# A nanobody against a bacterial hexapeptide-repeat transferase

The target is a bacterial transferase of the hexapeptide-repeat family, and the binder is a nanobody (VHH) of 125 residues. The site spans strands and loops of the target, mixing charged side chains with aromatic residues and prolines.

Target sequence: MKIQNNVSVYQGVTIEDEVFVGPSAVFTNDFRPRAQNPDWTITPTLVRRGASIGANATLVCGIEVGEYAMIAAGSVVTKDVQPYQLVAGNPARPKGWVDEKGEVVSRDVDTPPQRG

Starting nanobody: EVQLVESGGGLVQPGGSLRLSCAASGFMIIYFFISWVRQAPGKGLEWIGRIEGAGSTNYNPSLKSLVTISRDNSKNTLYLQMNSLRAEDTATYYCARPSAGLAVDAGGVGGLAYWGQGTTVTVSS

Here is the predicted structure of the unmutated complex.
């Protein structure tokens, strides 16, 4: 199911193709007061192609969710999520790595899969 | 061990073009936002942009028209294409990667944990 349901209702949220957003996921729009001035490299919230956002997850503004990243249900995401990274919890923390189908390929949070 | 090695720097005339490479080892580049950053002599670090596995990029708005970041996953290598170079583009250019196991701050240079040694670009007549 690749249907995006009205997720870009808040200013500053961009969601790319093939993103799954679970029911009741929330994107906060509490921008930092000085985001426009001190560091123009601070981007709006960006959710890259193929990422999955679990039900009731909260994404704090100003983060990037990498392609095919997976945010577990109920998570509060306050930092960037790397491509293919699985995160969970409040605050969300790395839990491992997934493939493009969302299957866990490693639970070694410090070391992504490697090709020897 | 995680390593990043930049190459392709050198002397170039104003208006010229140059392509830098960043060869990565010890990890697969598809798993990280990987950034290009530069530092002009006597100046602070300036974030250029970053790229992720499918080729999605995010650029410093003031440099966006001058640079293109790309990658070749089969070579585990990133590239920085620079065009219409000016004297103020003289700098040491780095590629850099965040840590996997720690919380990572959004954007810029603040979350970059592994850096290459840099390659120097000099733009001069």

All structures and effects on binding described here are computed, and none has been tested by experiment. Residues are numbered sequentially along each chain, without an antibody numbering scheme.

At the start, the binder's CDR1 lies against target Q82, Y84, W97 and P112. CDR2 faces target E64 and E67, and CDR3 runs past target K79 and D80. Each variant is made from the running best and compared with it.

## CDR3 near target L46

If A106R is engineered into this binder, the target is predicted to find it a tighter partner. The alanine only grazes target G62 and D80, whereas the arginine lies against target L46 and hydrogen-bonds to the backbone of P44. Binder N58 also gains a hydrogen bond to target E64. A long side chain with a polar tip seems to reach surface that alanine leaves unused. A106R is carried forward.

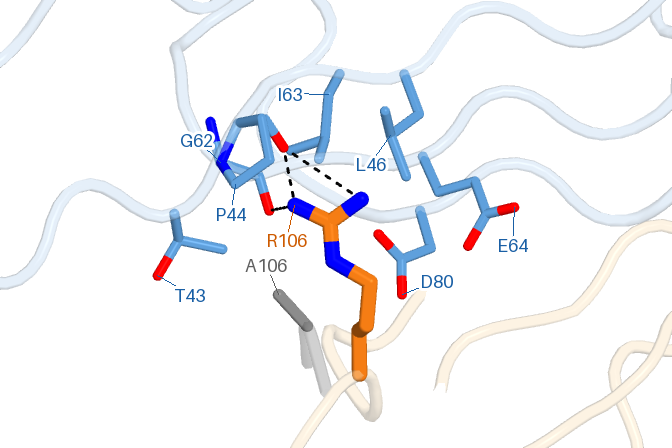
A106R near target P44, L46 and D80, with the old binder laid onto the new pose, the old side chain in gray, the new one in orange and target residues in blue. Each close-up shows one of several predicted models, with close polar atoms joined by dashes; only those that persist from model to model count as bonds in the text.

## CDR1 along target Q82 to Y84

The prediction for I30D is greatly impaired binding to the target. The isoleucine makes only light contact with target P83 and Y84, yet with aspartate the nanobody cannot be placed reliably. So slight a contact does not explain the size of the loss, though a charge may be costly beside these rings. I30 stays.

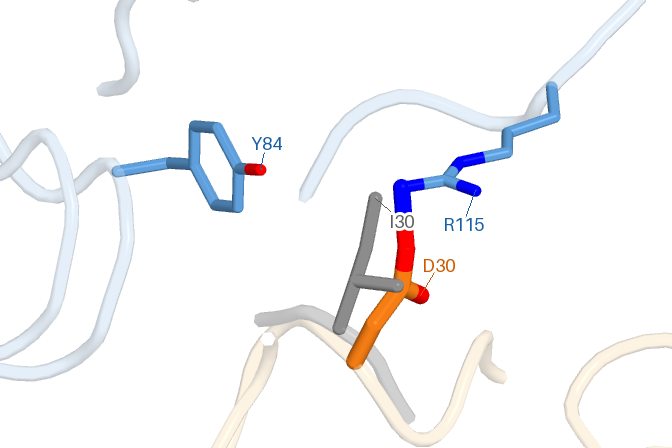
I30D with target Y84 and R115.

F33L registers as a large predicted regression from the running best. The phenylalanine rests on target E64, G66, Q82 and P83, and its backbone hydrogen-bonds to Q82. The leucine variant yields no dependable model of the complex. Leucine is also hydrophobic, so the breadth and flatness of the ring are probably what matter. F33 is retained.

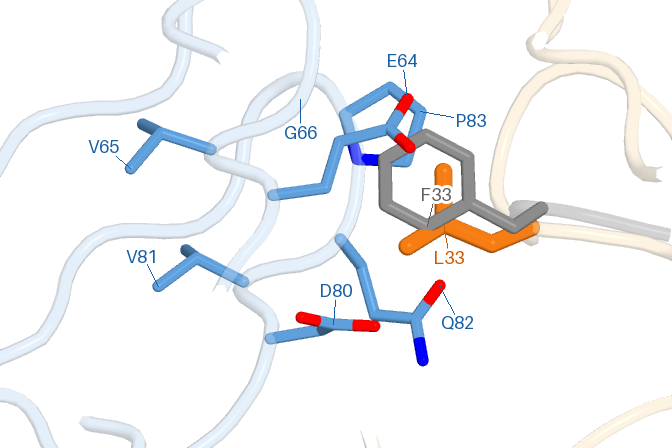
F33L among target E64, G66, Q82 and P83.

## CDR3 between target P44 and E64

With R106F, affinity for the target is expected to decrease. Phenylalanine still lies against target L46 and forms a main-chain hydrogen bond with G62, but its side chain cannot bond to the P44 backbone. Losing that polar contact is the likely cost, and the change is dropped.

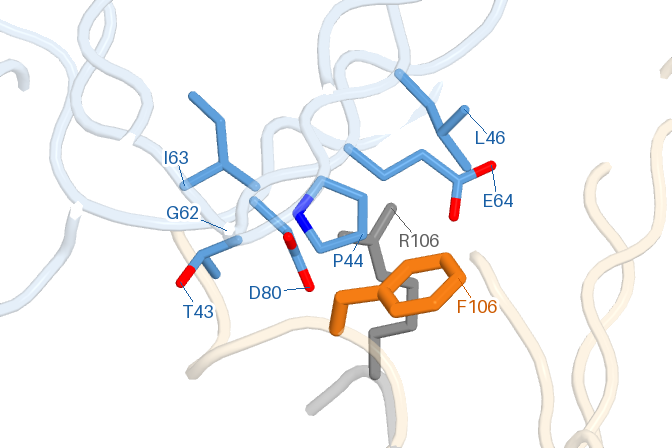
R106F with target P44, L46 and G62.

If R106Y is introduced instead, the target is predicted to find the nanobody a looser partner. Tyrosine spreads over target T43, L46 and E64, and binder A103 comes against target D80, but the P44 bond is again missing. Wider packing apparently does not make up for the reach or charge of arginine, which stays.

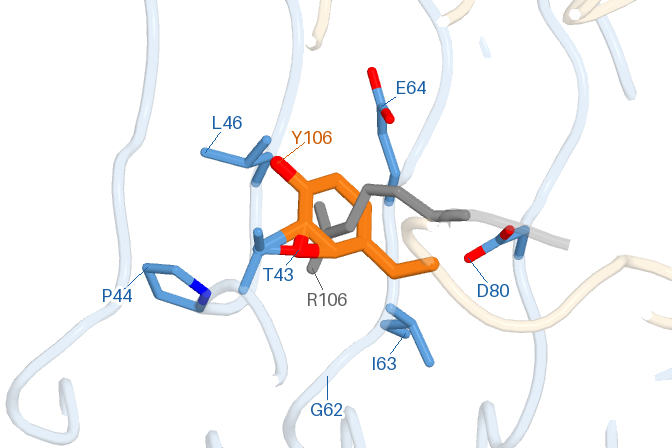
R106Y with target T43, P44, L46 and E64.

## Around target E67, D80 and P94

Modelling A54H together with A103M gives improved binding to the target. In CDR2, A54 simply rests on target E67, while histidine hydrogen-bonds to it through both backbone and side chain and also contacts Y68. In CDR3, A103 offers a main-chain hydrogen bond with target D80, while methionine instead settles among K79, V87, A92, R93 and P94. Binder E52 loses its packing against target R48.

A flexible, nonpolar methionine plausibly suits this patch, which includes the hydrocarbon stems of lysine and arginine. Neither change is tested alone, so the gain belongs to the pair, and both are carried forward.

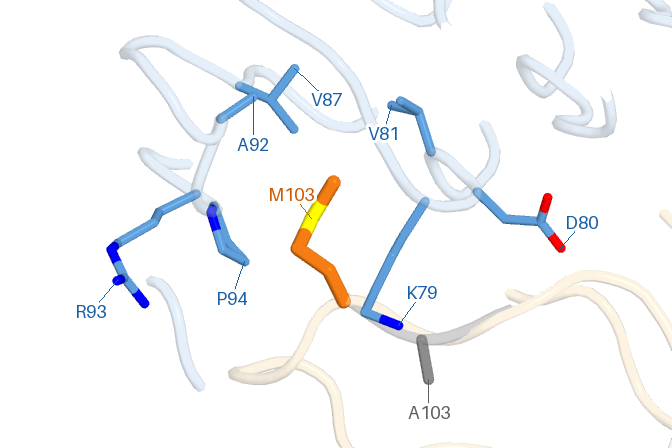
A103M among target K79, V87, A92, R93 and P94.

R50Q comes out as a predicted regression from the running best. The arginine forms salt bridges with target E64 and D80, which the shorter, neutral glutamine hardly reaches. This acidic pair appears to favor a positive partner, and R50 is kept.

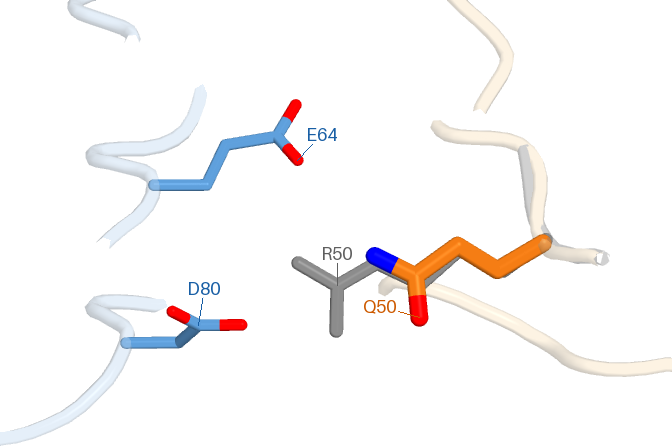
R50Q with target E64 and D80.

When I30T and G53P are combined, predicted affinity falls sharply. Beforehand, binder I30 brushes target P83 and Y84, and binder G53 brushes target E67 and P83. Afterwards there is no trustworthy bound arrangement to inspect. Proline may forbid a CDR2 backbone shape that glycine allows, and threonine makes position 30 more polar, but their effects cannot be separated. Neither is kept.

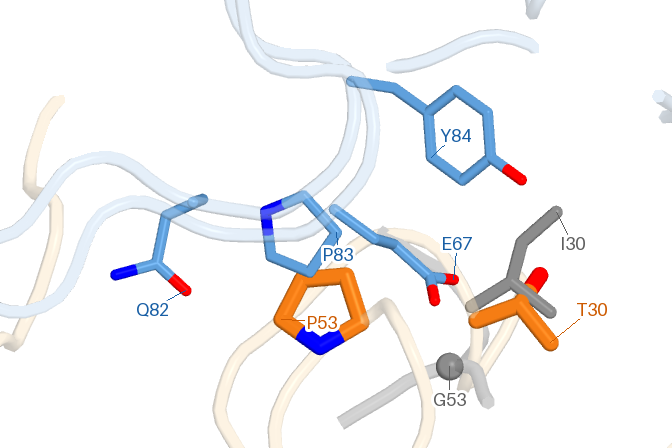
I30T and G53P near target E67, P83 and Y84, with the variant laid onto the earlier design's pose.

If E52G is built in, the target is expected to find the nanobody a tighter partner. The glutamate packs against target E67 and P83, but holds its negative charge close to E64 and E67. Glycine has only a glancing contact with E67.

Its neighbors adjust: the backbone of binder G53 and the side chain of S56 gain hydrogen bonds to target E67, and binder H54 trades its side-chain bond to E67 for one to target Y84. Relief of charge repulsion is a likely cause, perhaps helped by a more flexible loop. E52G is carried forward.

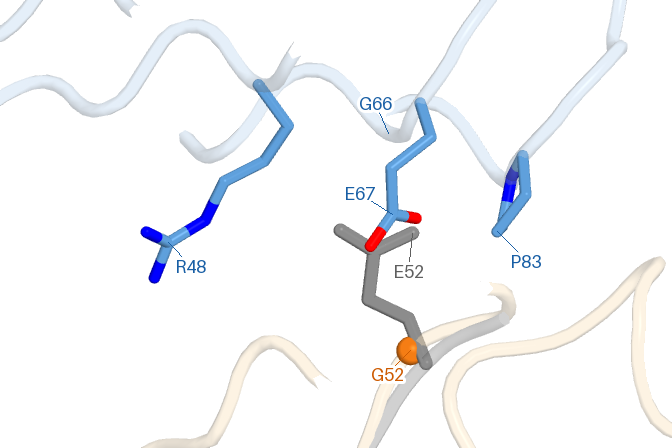
E52G with target R48, G66, E67 and P83.

The computed result for I30H with R50Y is severely impaired binding. Histidine lies against target Y84, as the isoleucine does in the running best. Tyrosine contacts and hydrogen-bonds to target E64, but the salt bridges to E64 and D80 are gone. Binder N58 also loses its bond to E64, while binder R106 gains packing on D80. The lost charge fits the R50Q result, although the histidine may share the blame. Both changes are dropped.

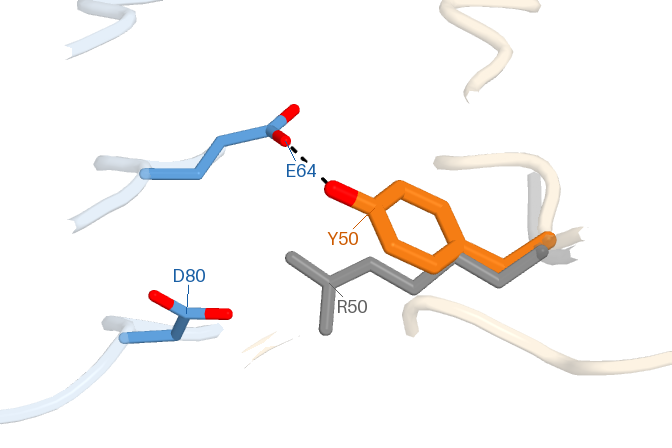
R50Y with target E64 and D80.

## The target's C-terminal stretch

M28V shows essentially no predicted difference from the running best. Methionine lies against target R115, and valine against both Q114 and R115. These residues sit near the end of the target chain, where extra contact may be worth little. M28 remains.

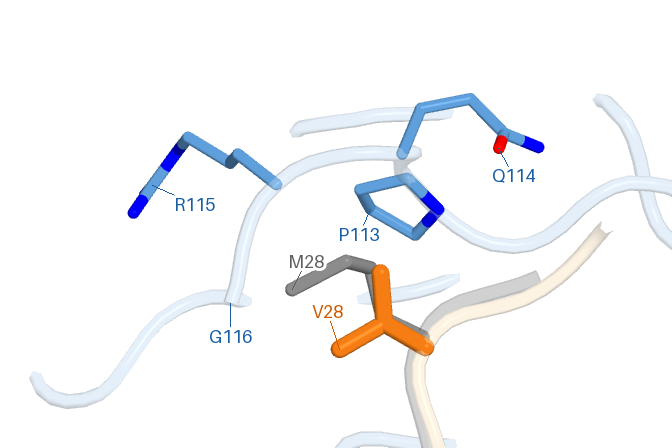
M28V beside target P113, Q114 and R115.

With L102Y, affinity is expected to stay about where it is. Leucine and tyrosine both merely skim target P94, so the larger ring finds nothing new to hold. L102 remains.

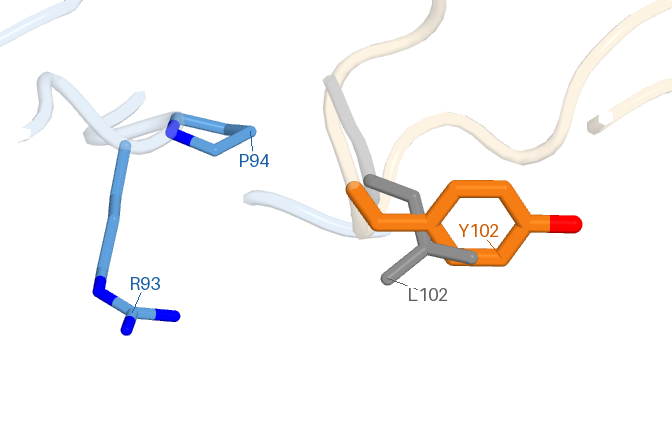
L102Y beside target R93 and P94.

If A100G is made, the target is predicted to find the nanobody much the same partner. The backbone hydrogen bond to target Q85 survives, but alanine's packing on W97 and D110 disappears. A new bond from the backbone of binder G101 to target D110 may offset that loss. The running best keeps A100.

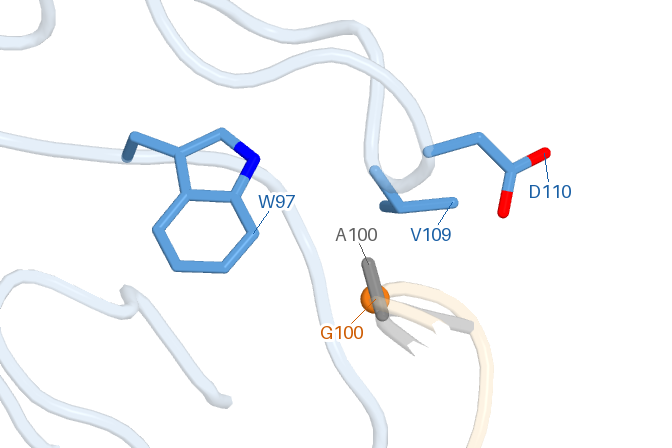
A100G with target W97, V109 and D110.

## The patches at target W97 and L46

Modelling F32I with R106Y gives impaired binding to the target. Isoleucine keeps the phenylalanine's contacts with target Q82 and P112 but loses W97. Tyrosine covers target L46, G62, I63 and E64 and keeps a backbone bond to D80, while giving up arginine's bond to P44. Elsewhere, binder A100 and D105 gain packing on target P112 and K79 respectively, and binder I30 loses its packing on target Y84.

R106Y is already unfavorable alone in an earlier background, so this variant does not establish what F32I costs. Neither change is adopted.

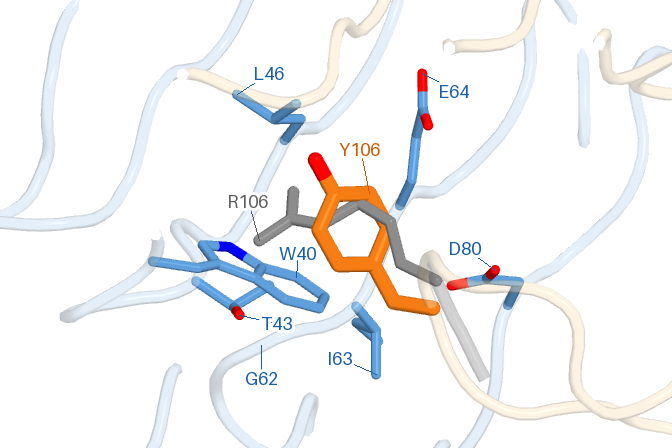
R106Y among target L46, G62, I63, E64 and D80.

## CDR1 and CDR2 at target Y68, Y84 and Q114

H54W comes out about level with the running best in the predictions. Like histidine, tryptophan hydrogen-bonds to target Y84, bonds through its backbone to E67, and lies against E67 and Y68, though it no longer packs against Y84. Either nitrogen-bearing ring seems able to fill the role. H54 stays.

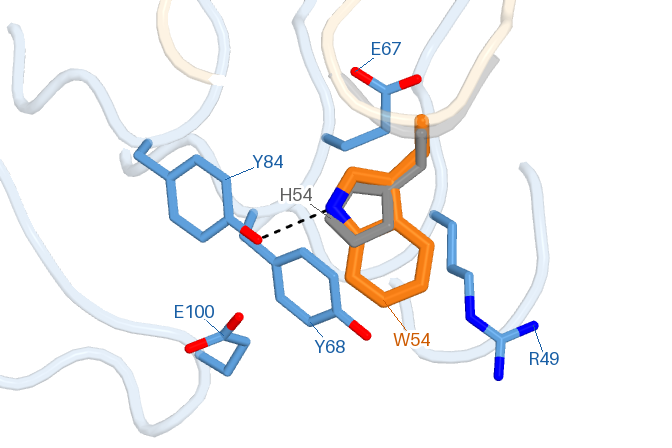
H54W with target E67, Y68 and Y84.

In the case of G26D, modelled affinity hardly moves. The glycine backbone hydrogen-bonds to target Q114, whereas aspartate leaves only faint contact there. The bond appears to contribute little, and the change is not taken up.

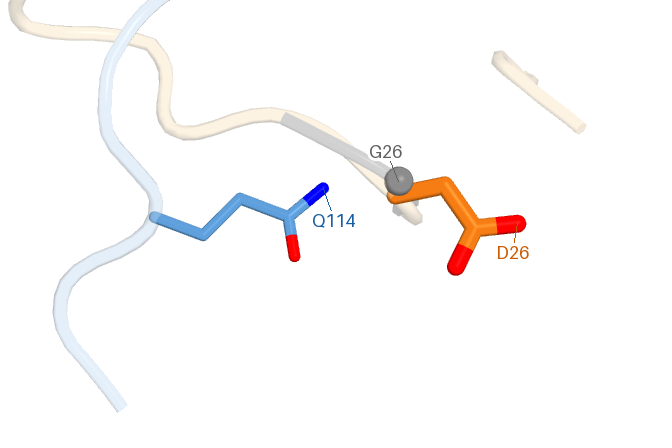
G26D beside target Q114.

If I30L and G55K are engineered together, the target is expected to find the nanobody a roughly unchanged partner. Leucine rests on target Y84 just as isoleucine does. Binder G55 scarcely meets target E67, while the lysine bonds to it through its backbone.

The surrounding CDR2 contacts shift. Binder H54 gains a hydrogen bond to target E67 but loses packing on E67 and Y68, and binder G53 loses its bond to E67. Binder S56 comes against E67, and the backbone of binder T57 bonds to target R48. These gains and losses may cancel, and neither change is kept.

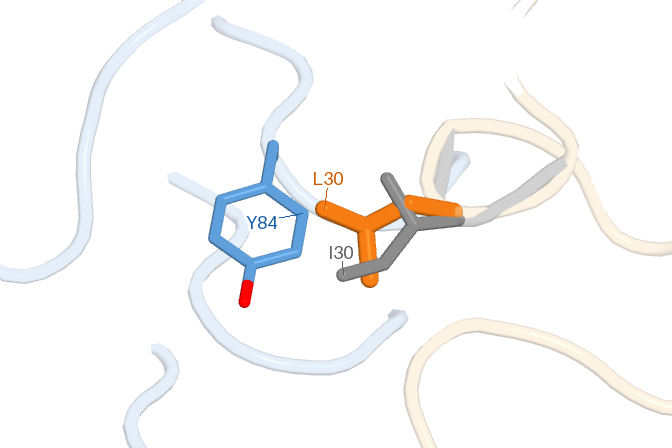
I30L beside target Y84.

## The whole interface

The best design overall carries E52G, A54H, A103M and A106R. It is predicted to bind far better than the starting nanobody, and its interface is modelled with confidence.

Final nanobody: EVQLVESGGGLVQPGGSLRLSCAASGFMIIYFFISWVRQAPGKGLEWIGRIGGHGSTNYNPSLKSLVTISRDNSKNTLYLQMNSLRAEDTATYYCARPSAGLMVDRGGVGGLAYWGQGTTVTVSS

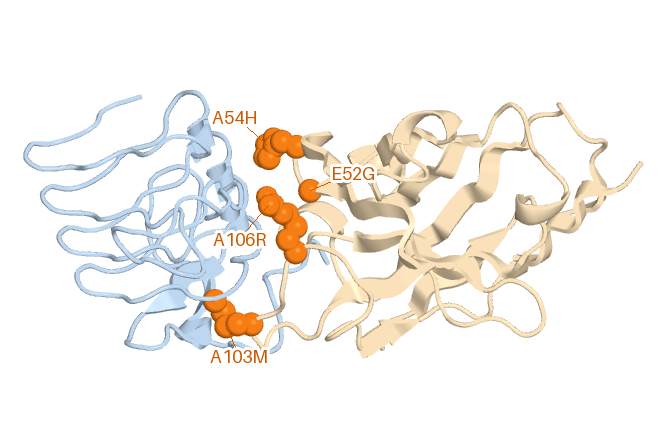
The final complex, with the target in pale blue, the binder in pale orange and the side chains that differ from the start as orange spheres.

In CDR1, the predictions favor an aromatic surface. Binder Y31 and F32 cover target W97 and P112, though neither is changed alone, and position 33 prefers phenylalanine to leucine against target Q82 and P83. Position 30 suits an aliphatic side chain beside target Y84.

In CDR2, they favor respecting the target's negative charge: arginine at 50 to pair with target E64 and D80, and glycine over glutamate at 52. Histidine and tryptophan serve about equally at 54.

In CDR3, binder V104 and D105 hold target D80 and K79 through a main-chain bond and a salt bridge. The favored design places methionine at 103 on the patch around target V87 and P94, a choice supported only jointly with H54, and arginine at 106 within reach of the target P44 backbone.

Binder positions 26, 28, 100 and 102 tolerate the changes tried without benefiting. The predictions argue against an acidic residue at 30 or 52, a neutral one at 50, loss of the ring at 33, phenylalanine or tyrosine at 106, and the combination of T30 with P53.